Client: The target is a MoaF-like domain-containing protein from Acetobacteroides, possibly just one domain of it, and the binder is an antibody Fv.

Target sequence: MKVLHLLIGVVLVGTISCQQQKKGEDRIVVTSEESSDSTRVIGKRLRLTYPEYTVFESFKSDSTITWTSVNIDGEREEGSESISYFLVEDNIHFVGWITANGDVVSQVLDTKGMKVYTVVSKPSGVNKSVKRKGEVLSGTIKFLK

Starting design: VH: QVQLQQSGPELVRPGASVKMSCKASGYTSTDYFMHWVKQRPGQALEWIGMIKPSNDKVTLNQKFRGKATLNVDKSSNTAYMQLSSLTSEDSAVYYCARGSGRKKYWGQGTTLTVSS VL: DIQMTQSPASLSASVGETVTITCRASENMIGILTWYQQKQGKSPQLLVYNIEFRQEGVPSRFSGSGSGTQFSLKINSLQPEDFGGYFCQHLFGSDNTFGGGTKLEVK

Computed backbone of the complex, before any changes:
């Protein structure tokens, strides 16, 4: 329906978390029956392989991930994030967070196609006349053990 | 079009030191590391270390600690490697390598011959 | 440190054949794995970075794959220009190692 963007953007502010857990429990049961192909990410570790780096994400809950990244030079970073998580459809997971540096990260995990799509929007820095810069990344998913 | 031009061949005596260079040209960010790699004739590649020009951060293979020193001159976009206390085991071709976007560029190599 | 065991060390094949070169890590890999081609007397050339991504200009007959401890470079339908040396590399901080290499020779 035309409400998909509304469910992601507007409804998340209201009672969506409760709706996704309470009303979604009945609908999740129906969705789970329909979603023989669905794959859960909560409680799992994922390897996300992008062209220029690899990220390991551990979904501790629907509100917390930890991650480790390694770039093409072998340089590593790690962190923990408070996330917004939304199951769009059985195989389509939408995850968002804001880093301490103010980067906005939007990530779509397609667990049927085993593909990840991530947009990172960075602050404009000191030049306030320049809009935020977005970077689009796409890669593959592997579930770890 | 990024190119890495390395300094010419070196013939040196055991116990000496040598300094070789790798100049990058083209549109190259300073956010990528410059890597240094050793290859003796007929042998596999051996990673020496890397240096990030933007902050001079150096990461070395433990085998090369005390042997190799990495530096960069950002104004000339040139990386340097010094090898000290040379022995015949240091005779090799030495490469620099650096990424730019989704590409990786290698220099042509610098041949070092350590001979008495 | 992770050790990379590359196999086979030497491989003979004919034009048109399909070959697979393997790198095995001593433990589950947590870094970047990259494949290079090196012709005799030349510097290495990047083929596939980070397991599966071909560098621009690399023919589609080259493909990389793998996870955990086992990684492969596959070359479908060998061409005359494909004979030469091949190396994998694992990159993770100061834990940066090359495989021992594979010499691909014409039969």
């Amino acid at each position: 329906m035309k409400v998909l963007h509304l469910l992601i953007g507007v409804v998340l502010v209201g009672t969506i978390s409760c709706q996704q857990q309470k009303k979604g429990e009945d609908r999740i049961v129906v969705t789970s029956e329909e979603s023989s192909d669905s794959t859960r990410v909560i409680g799992k570790r994922l390897r996300l392989t992008y062209p220029e780096y690899t990220v390991f994400e551990s979904f501790k809950s629907d509100s917390t991930i930890t991650w480790t990244s390694v770039n093409i030079d072998g340089e590593r970073e790690e962190g923990s994030e408070s996330i917004s998580y939304f199951l769009v459809e059985d195989n389509i997971h939408f995850v968002g967070w804001i880093t301490a540096n103010g980067d906005v990260v939007s990530q779509v995990l397609d667990t049927k196609g085993m593909k990840v799509y991530t947009v990172v929007s960075k602050p404009s820095g000191v030049n306030k006349s320049v809009k935020r810069k977005g970077e689009v990344l796409s890669g593959t998913i592997k579930f770890l053990k | 079009q990024v190119q890495l031009q390395q300094s010419g061949p070196e013939l040196v005596r055991p116990g000496a030191s040598v300094k070789m260079s790798c100049k990058a040209s083209g549109y190259t960010s300073t956010d990528y590391f410059m890597h240094w790699v050793k290859q003796r004739p007929g042998q596999a590649l051996e990673w020496i270390g890397m240096i990030k020009p933007s902050n001079d951060k150096v990461t070395l293979n433990q085998k090369f600690r005390g042997k190799a020193t990495l530096n960069v001159d950002k104004s000339s976009n040139t990386a340097y490697m010094q090898l000290s206390s040379l022995t015949s085991e240091d005779s090799a071709v030495y490469y620099c390598a650096r990424g730019s976007g989704r590409k990786k560029y290698w220099g042509q190599g610098t041949t070092l011959t350590v001979s008495s | 440190d992770i050790q990379m065991t590359q196999s086979p060390a030497s491989l003979s094949a004919s034009v048109g054949e399909t070959v697979t070169i393997t790198c095995r890590a001593s433990e589950n890999m947590i870094g970047i794995l990259t494949w290079y081609q090196q012709k005799q007397g030349k510097s290495p050339q990047l083929l596939v970075y980070n397991i599966e991504f071909r560098q621009e200009g690399v023919p589609s007959r080259f493909s990389g794959s793998g996870s955990g401890t086992q990684f492969s470079l596959k070359i479908n339908s060998l061409q005359p220009e494909d004979f030469g040396g091949y190396f994998c590399q694992h990159l993770f901080g100061s834990d940066n190692t090359f495989g021992g290499g594979t010499k691909l020779e014409v039969k």

Where does the antibody sit?

Consultant: On a patch of strands and two loops, one carrying target P51 and E52, the other I72 and D73. The heavy chain mostly faces the acidic E52, D73 and E75, while the light chain covers T49 to T54 and V70 to R76. Numbering is sequential along each chain. Every structure and outcome here is computed, not measured.

Client: What does the first round do, with F to Y at position 53 in light CDR-L2?

Consultant: Predicted binding is essentially unchanged. Both rings lie against target T49, Y50 and P51. Tyrosine adds a hydrogen bond to the T49 backbone without apparent benefit, so F stays.

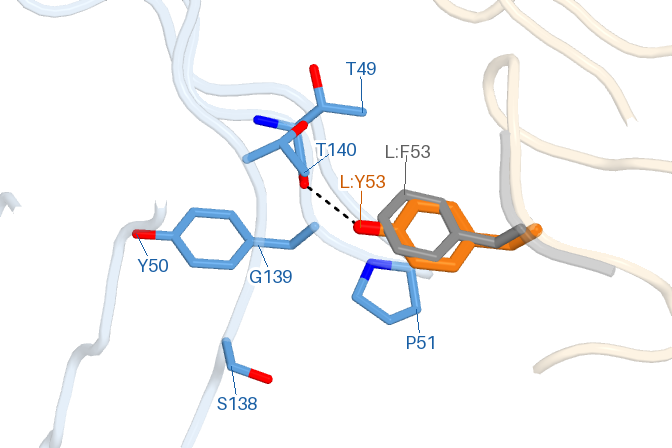
Light F to Y at position 53 near target T49, Y50 and P51, with the old side chain gray, the new one orange and target residues blue. In every panel, a dashed line is a polar contact in that particular model; the text counts only contacts that most of the models share.

Client: And Y to R at position 32 in heavy CDR-H1?

Consultant: That is expected to help, and it becomes the running best. Tyrosine only grazes target D73, whereas arginine forms a salt bridge with it and rests against I72. A long, positive side chain plausibly suits an acid beside a hydrophobic residue. Heavy R102 also gains a salt bridge to target E52.

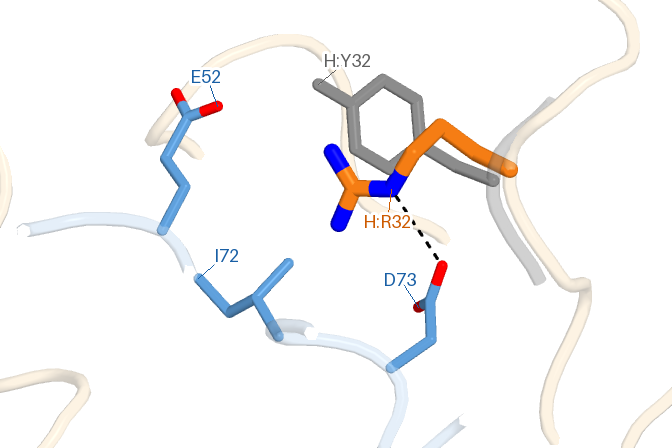
Heavy Y to R at position 32, with target E52, I72 and D73.

Client: What about R to G at position 102 in heavy CDR-H3?

Consultant: The modelled interaction gets weaker, so R stays. Arginine lies against target P51 and E52 and pairs with the E52 charge, while glycine offers only a backbone hydrogen bond. Heavy R32 picks up a bridge to E52, but apparently that does not compensate.

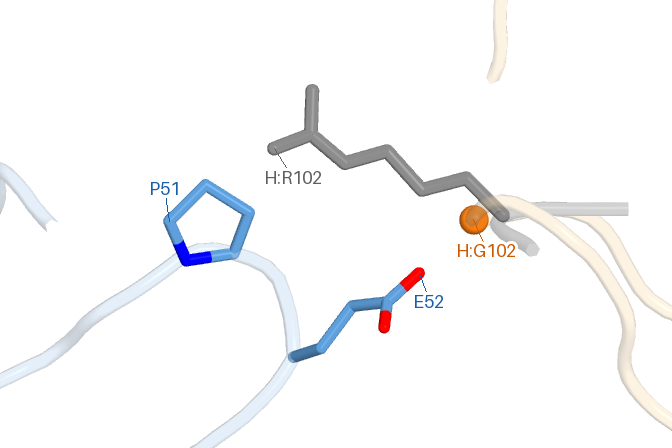
Heavy R to G at position 102, with target P51 and E52.

Client: How does light F to Y at position 53 fare alongside heavy R32?

Consultant: It scores level with the running best and is not kept. Tyrosine retains the contacts with target Y50 and P51, and adds packing and a hydrogen bond at T49. The hydroxyl again seems dispensable.

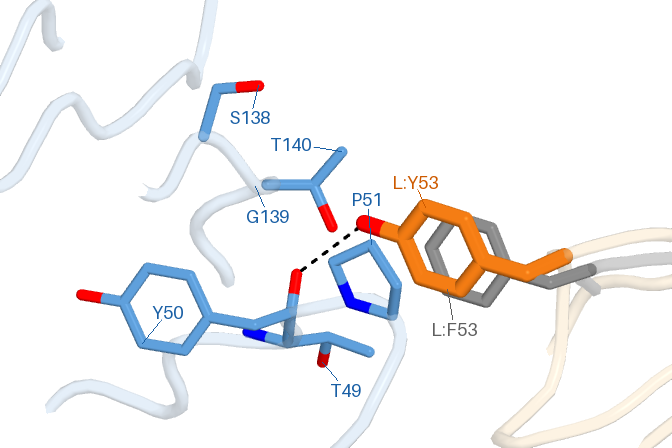
Light F to Y at position 53, beside target T49, Y50 and P51.

Client: Next is F to Y at position 33 in heavy CDR-H1.

Consultant: No real change is predicted, and F remains. Either ring sits on target D73 and E75. The new hydroxyl bonds to E75, but heavy K57 loses its salt bridge to that residue, so one contact may simply replace another.

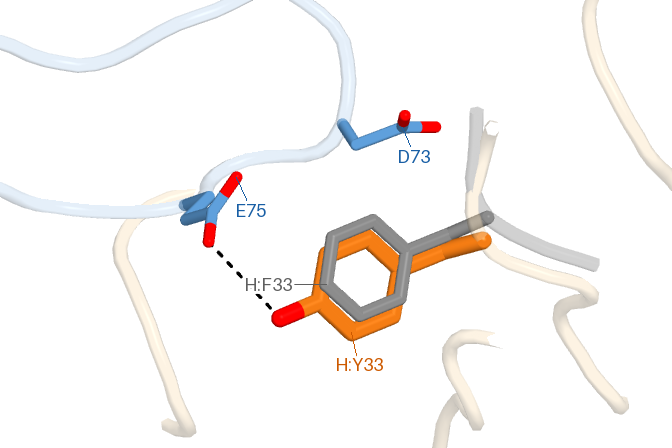
Heavy F to Y at position 33, with target D73 and E75.

Client: Take heavy R to M at position 102 with light I to L at position 32, in CDR-L1.

Consultant: The pair is a predicted loss and is dropped. Methionine still touches target E52 but gives up the salt bridge and P51. Leucine keeps target V70, N71 and I72 but loses Y53. Blaming the lost charge would fit the glycine result, though this round cannot separate the substitutions.

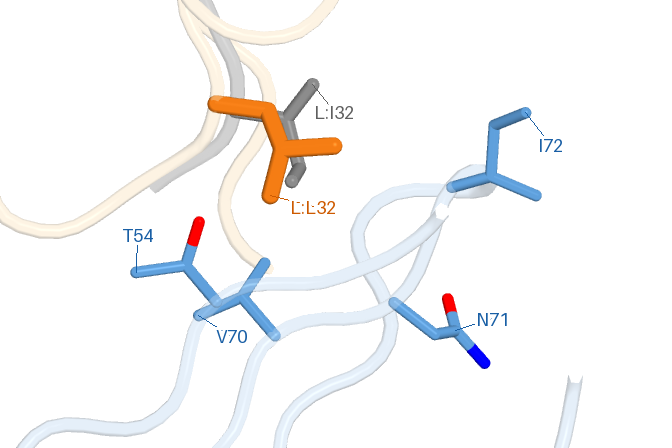
Light I to L at position 32, with target T54, V70, N71 and I72 and the old binder laid onto the new pose.

Client: Now heavy F to Y at position 33 and G to S at position 99, plus light I to V at position 32 and F to Y at position 92.

Consultant: The modelled interaction is about as strong as before, so none is carried forward. Heavy Y33 bonds to target E75 while heavy K57 again lets go, and heavy S99 brushes I72 and D73, where glycine made no steady contact. Light Y92 adds a hydrogen bond to target R76, but the smaller light V32 loses Y53 and N71. Gains and losses may cancel.

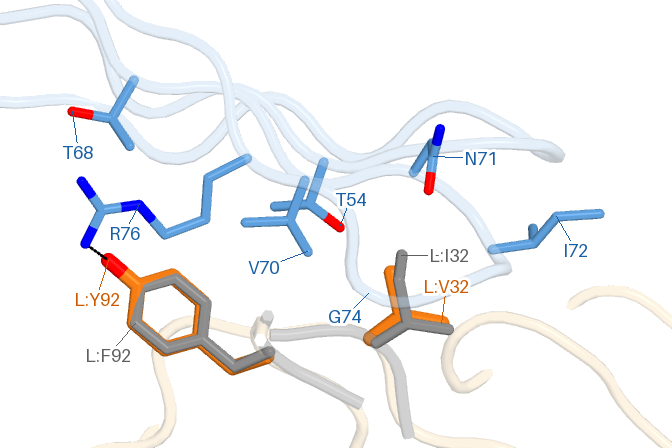
Light I to V at position 32 and F to Y at position 92, near target V70, I72 and R76.

Client: What of heavy R to Y at position 32 and F to Y at position 33, with light G to H at position 31 and F to V at position 53?

Consultant: This design is predicted to bind far more weakly and is discarded. The pose shifts, and the side chains of heavy 32 and H35 lose their salt bridge and hydrogen bond to target D73. Light V53 leaves target Y50 and P51, while light H31 only skims R47 and F56. Disruption at both loops is a likely cause, but no single substitution can be blamed.

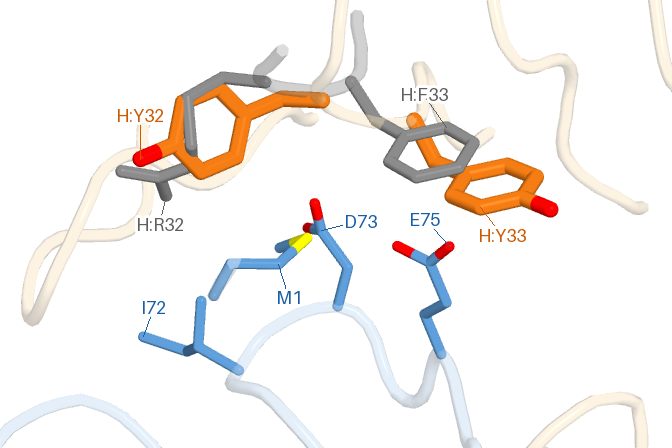
Heavy R to Y at position 32 and F to Y at position 33, with target I72, D73 and E75.

Client: And light I to L at position 32 with light E to K at position 52, in CDR-L2?

Consultant: Together they score above the running best and replace it. Leucine holds target V70, N71 and I72 but not Y53, and lysine, like glutamate, hardly reaches T140. The pose shifts, bringing light M29 onto target F56, the light I30 backbone to R47 and heavy M50 onto E75. A more positive binder may suit this acidic site, but the substituted residues' own contacts do not explain the gain.

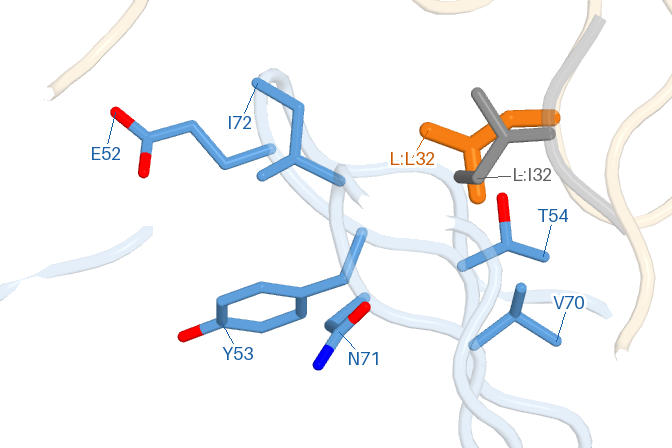
Light I to L at position 32, near target Y53, V70, N71 and I72.

Client: How about H to N at position 35 in heavy CDR-H1?

Consultant: It is expected to hurt, so histidine stays. H35 both touches and hydrogen-bonds to target D73, whereas asparagine makes no lasting contact, perhaps because it is shorter. The pose moves, and the new contacts with target F56, R47 and E75 disappear.

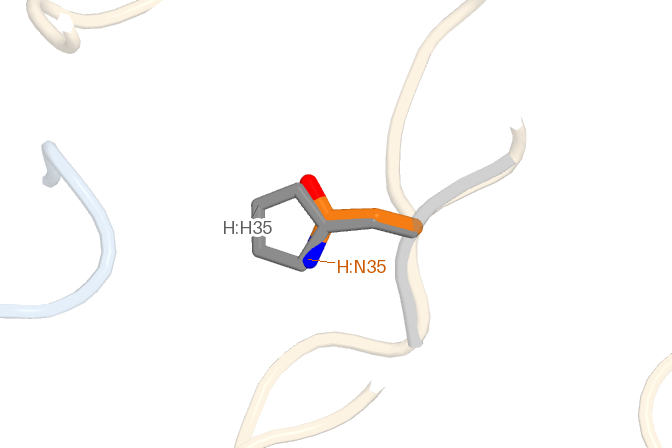
Heavy H to N at position 35, with the old binder laid onto the new pose and no target residue close enough to draw.

Client: Then heavy G to R at position 101, in CDR-H3, with light D to S at position 95, in CDR-L3?

Consultant: That scores below the running best and is set aside. Heavy 101 goes from grazing target I72 to grazing E52, and light 95 has no steady contact either way. In the shifted pose, heavy R32 trades its bridge to target D73 for one to E52, and heavy R102 loses its own, which may account for the drop.

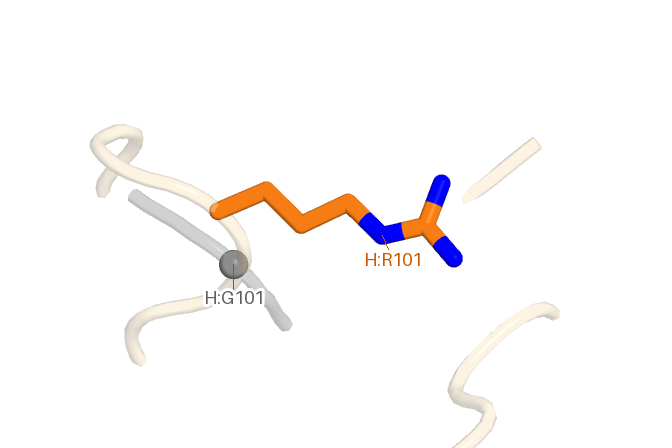
Heavy G to R at position 101, with no target residue close enough to draw.

Client: What happens with heavy F to Y at position 33 and light M to I at position 29, in CDR-L1?

Consultant: They bring a predicted loss, and neither is kept. Tyrosine adds its hydrogen bond to target E75, while isoleucine leaves F56 and barely reaches R47. The pose shifts, costing light-chain backbone bonds to target R47 and T54. Since heavy Y33 alone was neutral on an earlier design, position 29 is the likelier cause.

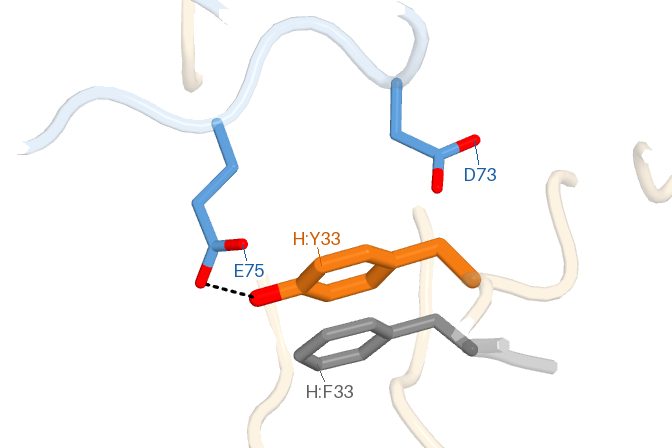
Heavy F to Y at position 33, beside target D73 and E75.

Client: Consider heavy G to S at position 99 and G to R at position 101, with light Y to K at position 49 and N to Q at position 96.

Consultant: The combination is predicted to bind more tightly and becomes the running best. Heavy S99 settles against target I72, and heavy R101 reaches E52 and forms a salt bridge with E135, where the glycines made little or no contact. In the light framework, Y49 lay on target P51, whereas K49 bridges to E52, which heavy R102 releases as the pose shifts. In light CDR-L3, the longer Q96 bonds to the target D73 backbone, which asparagine did not. This round cannot divide the credit.

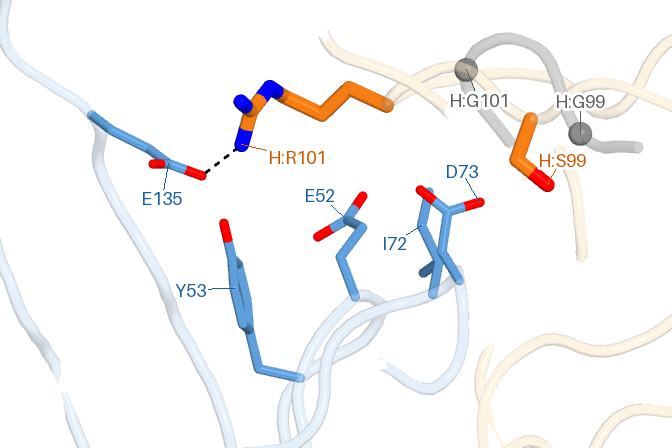
Heavy G to S at position 99 and G to R at position 101, with target E52, I72, D73 and E135.

Client: What does heavy R to Y at position 101 do?

Consultant: Predicted binding holds steady, and R stays. Tyrosine makes no stable target contact, so the bridge to E135 and the packing on E52 vanish at no evident cost.

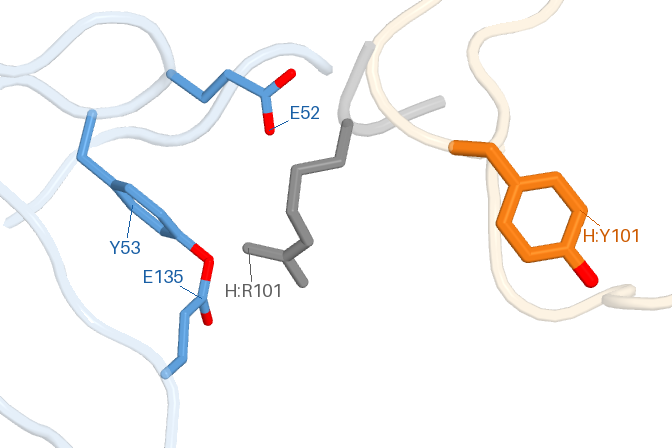
Heavy R to Y at position 101, with target E52, Y53 and E135.

Client: And L to G at position 91 in light CDR-L3?

Consultant: Here the modelled interaction gets weaker, so leucine is retained. It sits against target I72, while glycine only brushes V70 and G74. Hydrogen bonds from light G31 to target T54 and light S67 to K142 also go, suggesting that this hydrophobic contact helps seat the light chain.

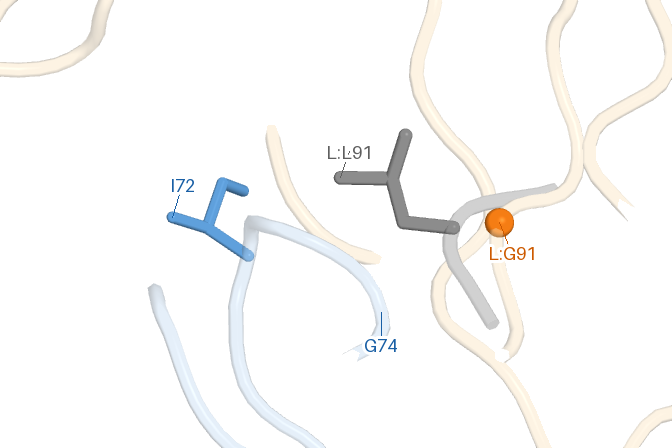
Light L to G at position 91, with target I72 and G74.

Client: What about heavy R to G at position 101?

Consultant: It scores about the same, leaving the running best in place. Glycine loses target E135 and hardly touches E52. As with tyrosine, the bridge seems expendable, so the four-substitution gain probably rests on the other three.

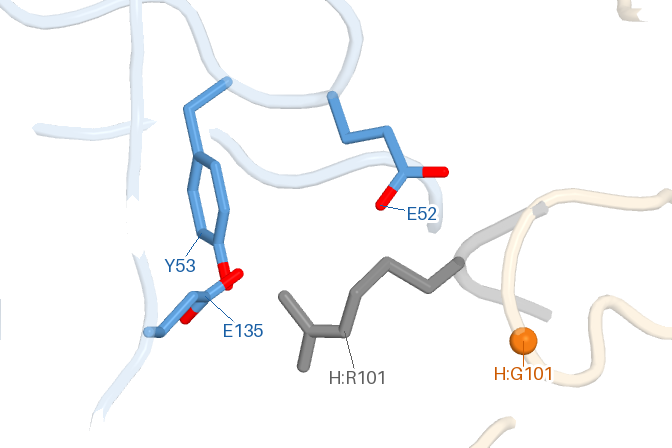
Heavy R to G at position 101, near target E52, Y53 and E135.

Client: Which design comes out best overall?

Consultant: The one from round 13, which scores far above the start and has a confidently predicted interface. It carries heavy R32, S99 and R101, and light L32, K49, K52 and Q96.

Final design: VH: QVQLQQSGPELVRPGASVKMSCKASGYTSTDRFMHWVKQRPGQALEWIGMIKPSNDKVTLNQKFRGKATLNVDKSSNTAYMQLSSLTSEDSAVYYCARSSRRKKYWGQGTTLTVSS VL: DIQMTQSPASLSASVGETVTITCRASENMIGLLTWYQQKQGKSPQLLVKNIKFRQEGVPSRFSGSGSGTQFSLKINSLQPEDFGGYFCQHLFGSDQTFGGGTKLEVK

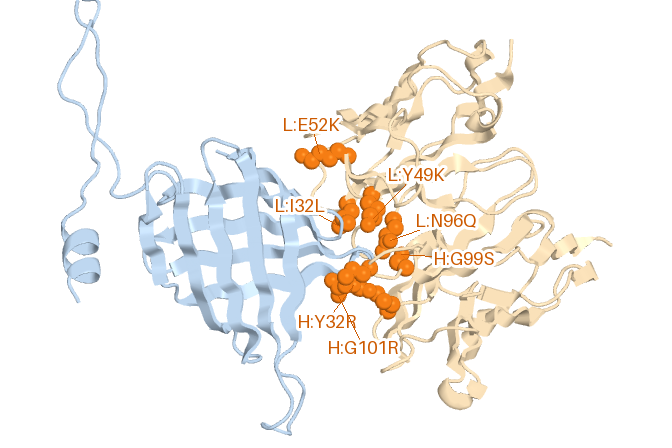
The whole final complex, with the target pale blue, the binder pale orange and side chains that differ from the start as orange spheres.

Client: So what does this target want from a binder?

Consultant: The predictions favor a close grip on target I72 and D73: arginine at heavy 32 for the charge, histidine at heavy 35 for a hydrogen bond, and a hydrophobic side chain such as leucine at light 91. They also favor a positive partner for target E52, first heavy R102 and later light K49. Light L32, K52 and Q96 and heavy S99 belong to improved designs, but their individual worth is untested.

At light 53, against target Y50 and P51, and heavy 33, against D73 and E75, phenylalanine and tyrosine do about equally well. Heavy 101 tolerates arginine, tyrosine or glycine. The predictions argue against shortening heavy 35, stripping light 91, or removing the partner of E52 without a replacement, and they give little reward for added hydroxyls or a bridge to target E135.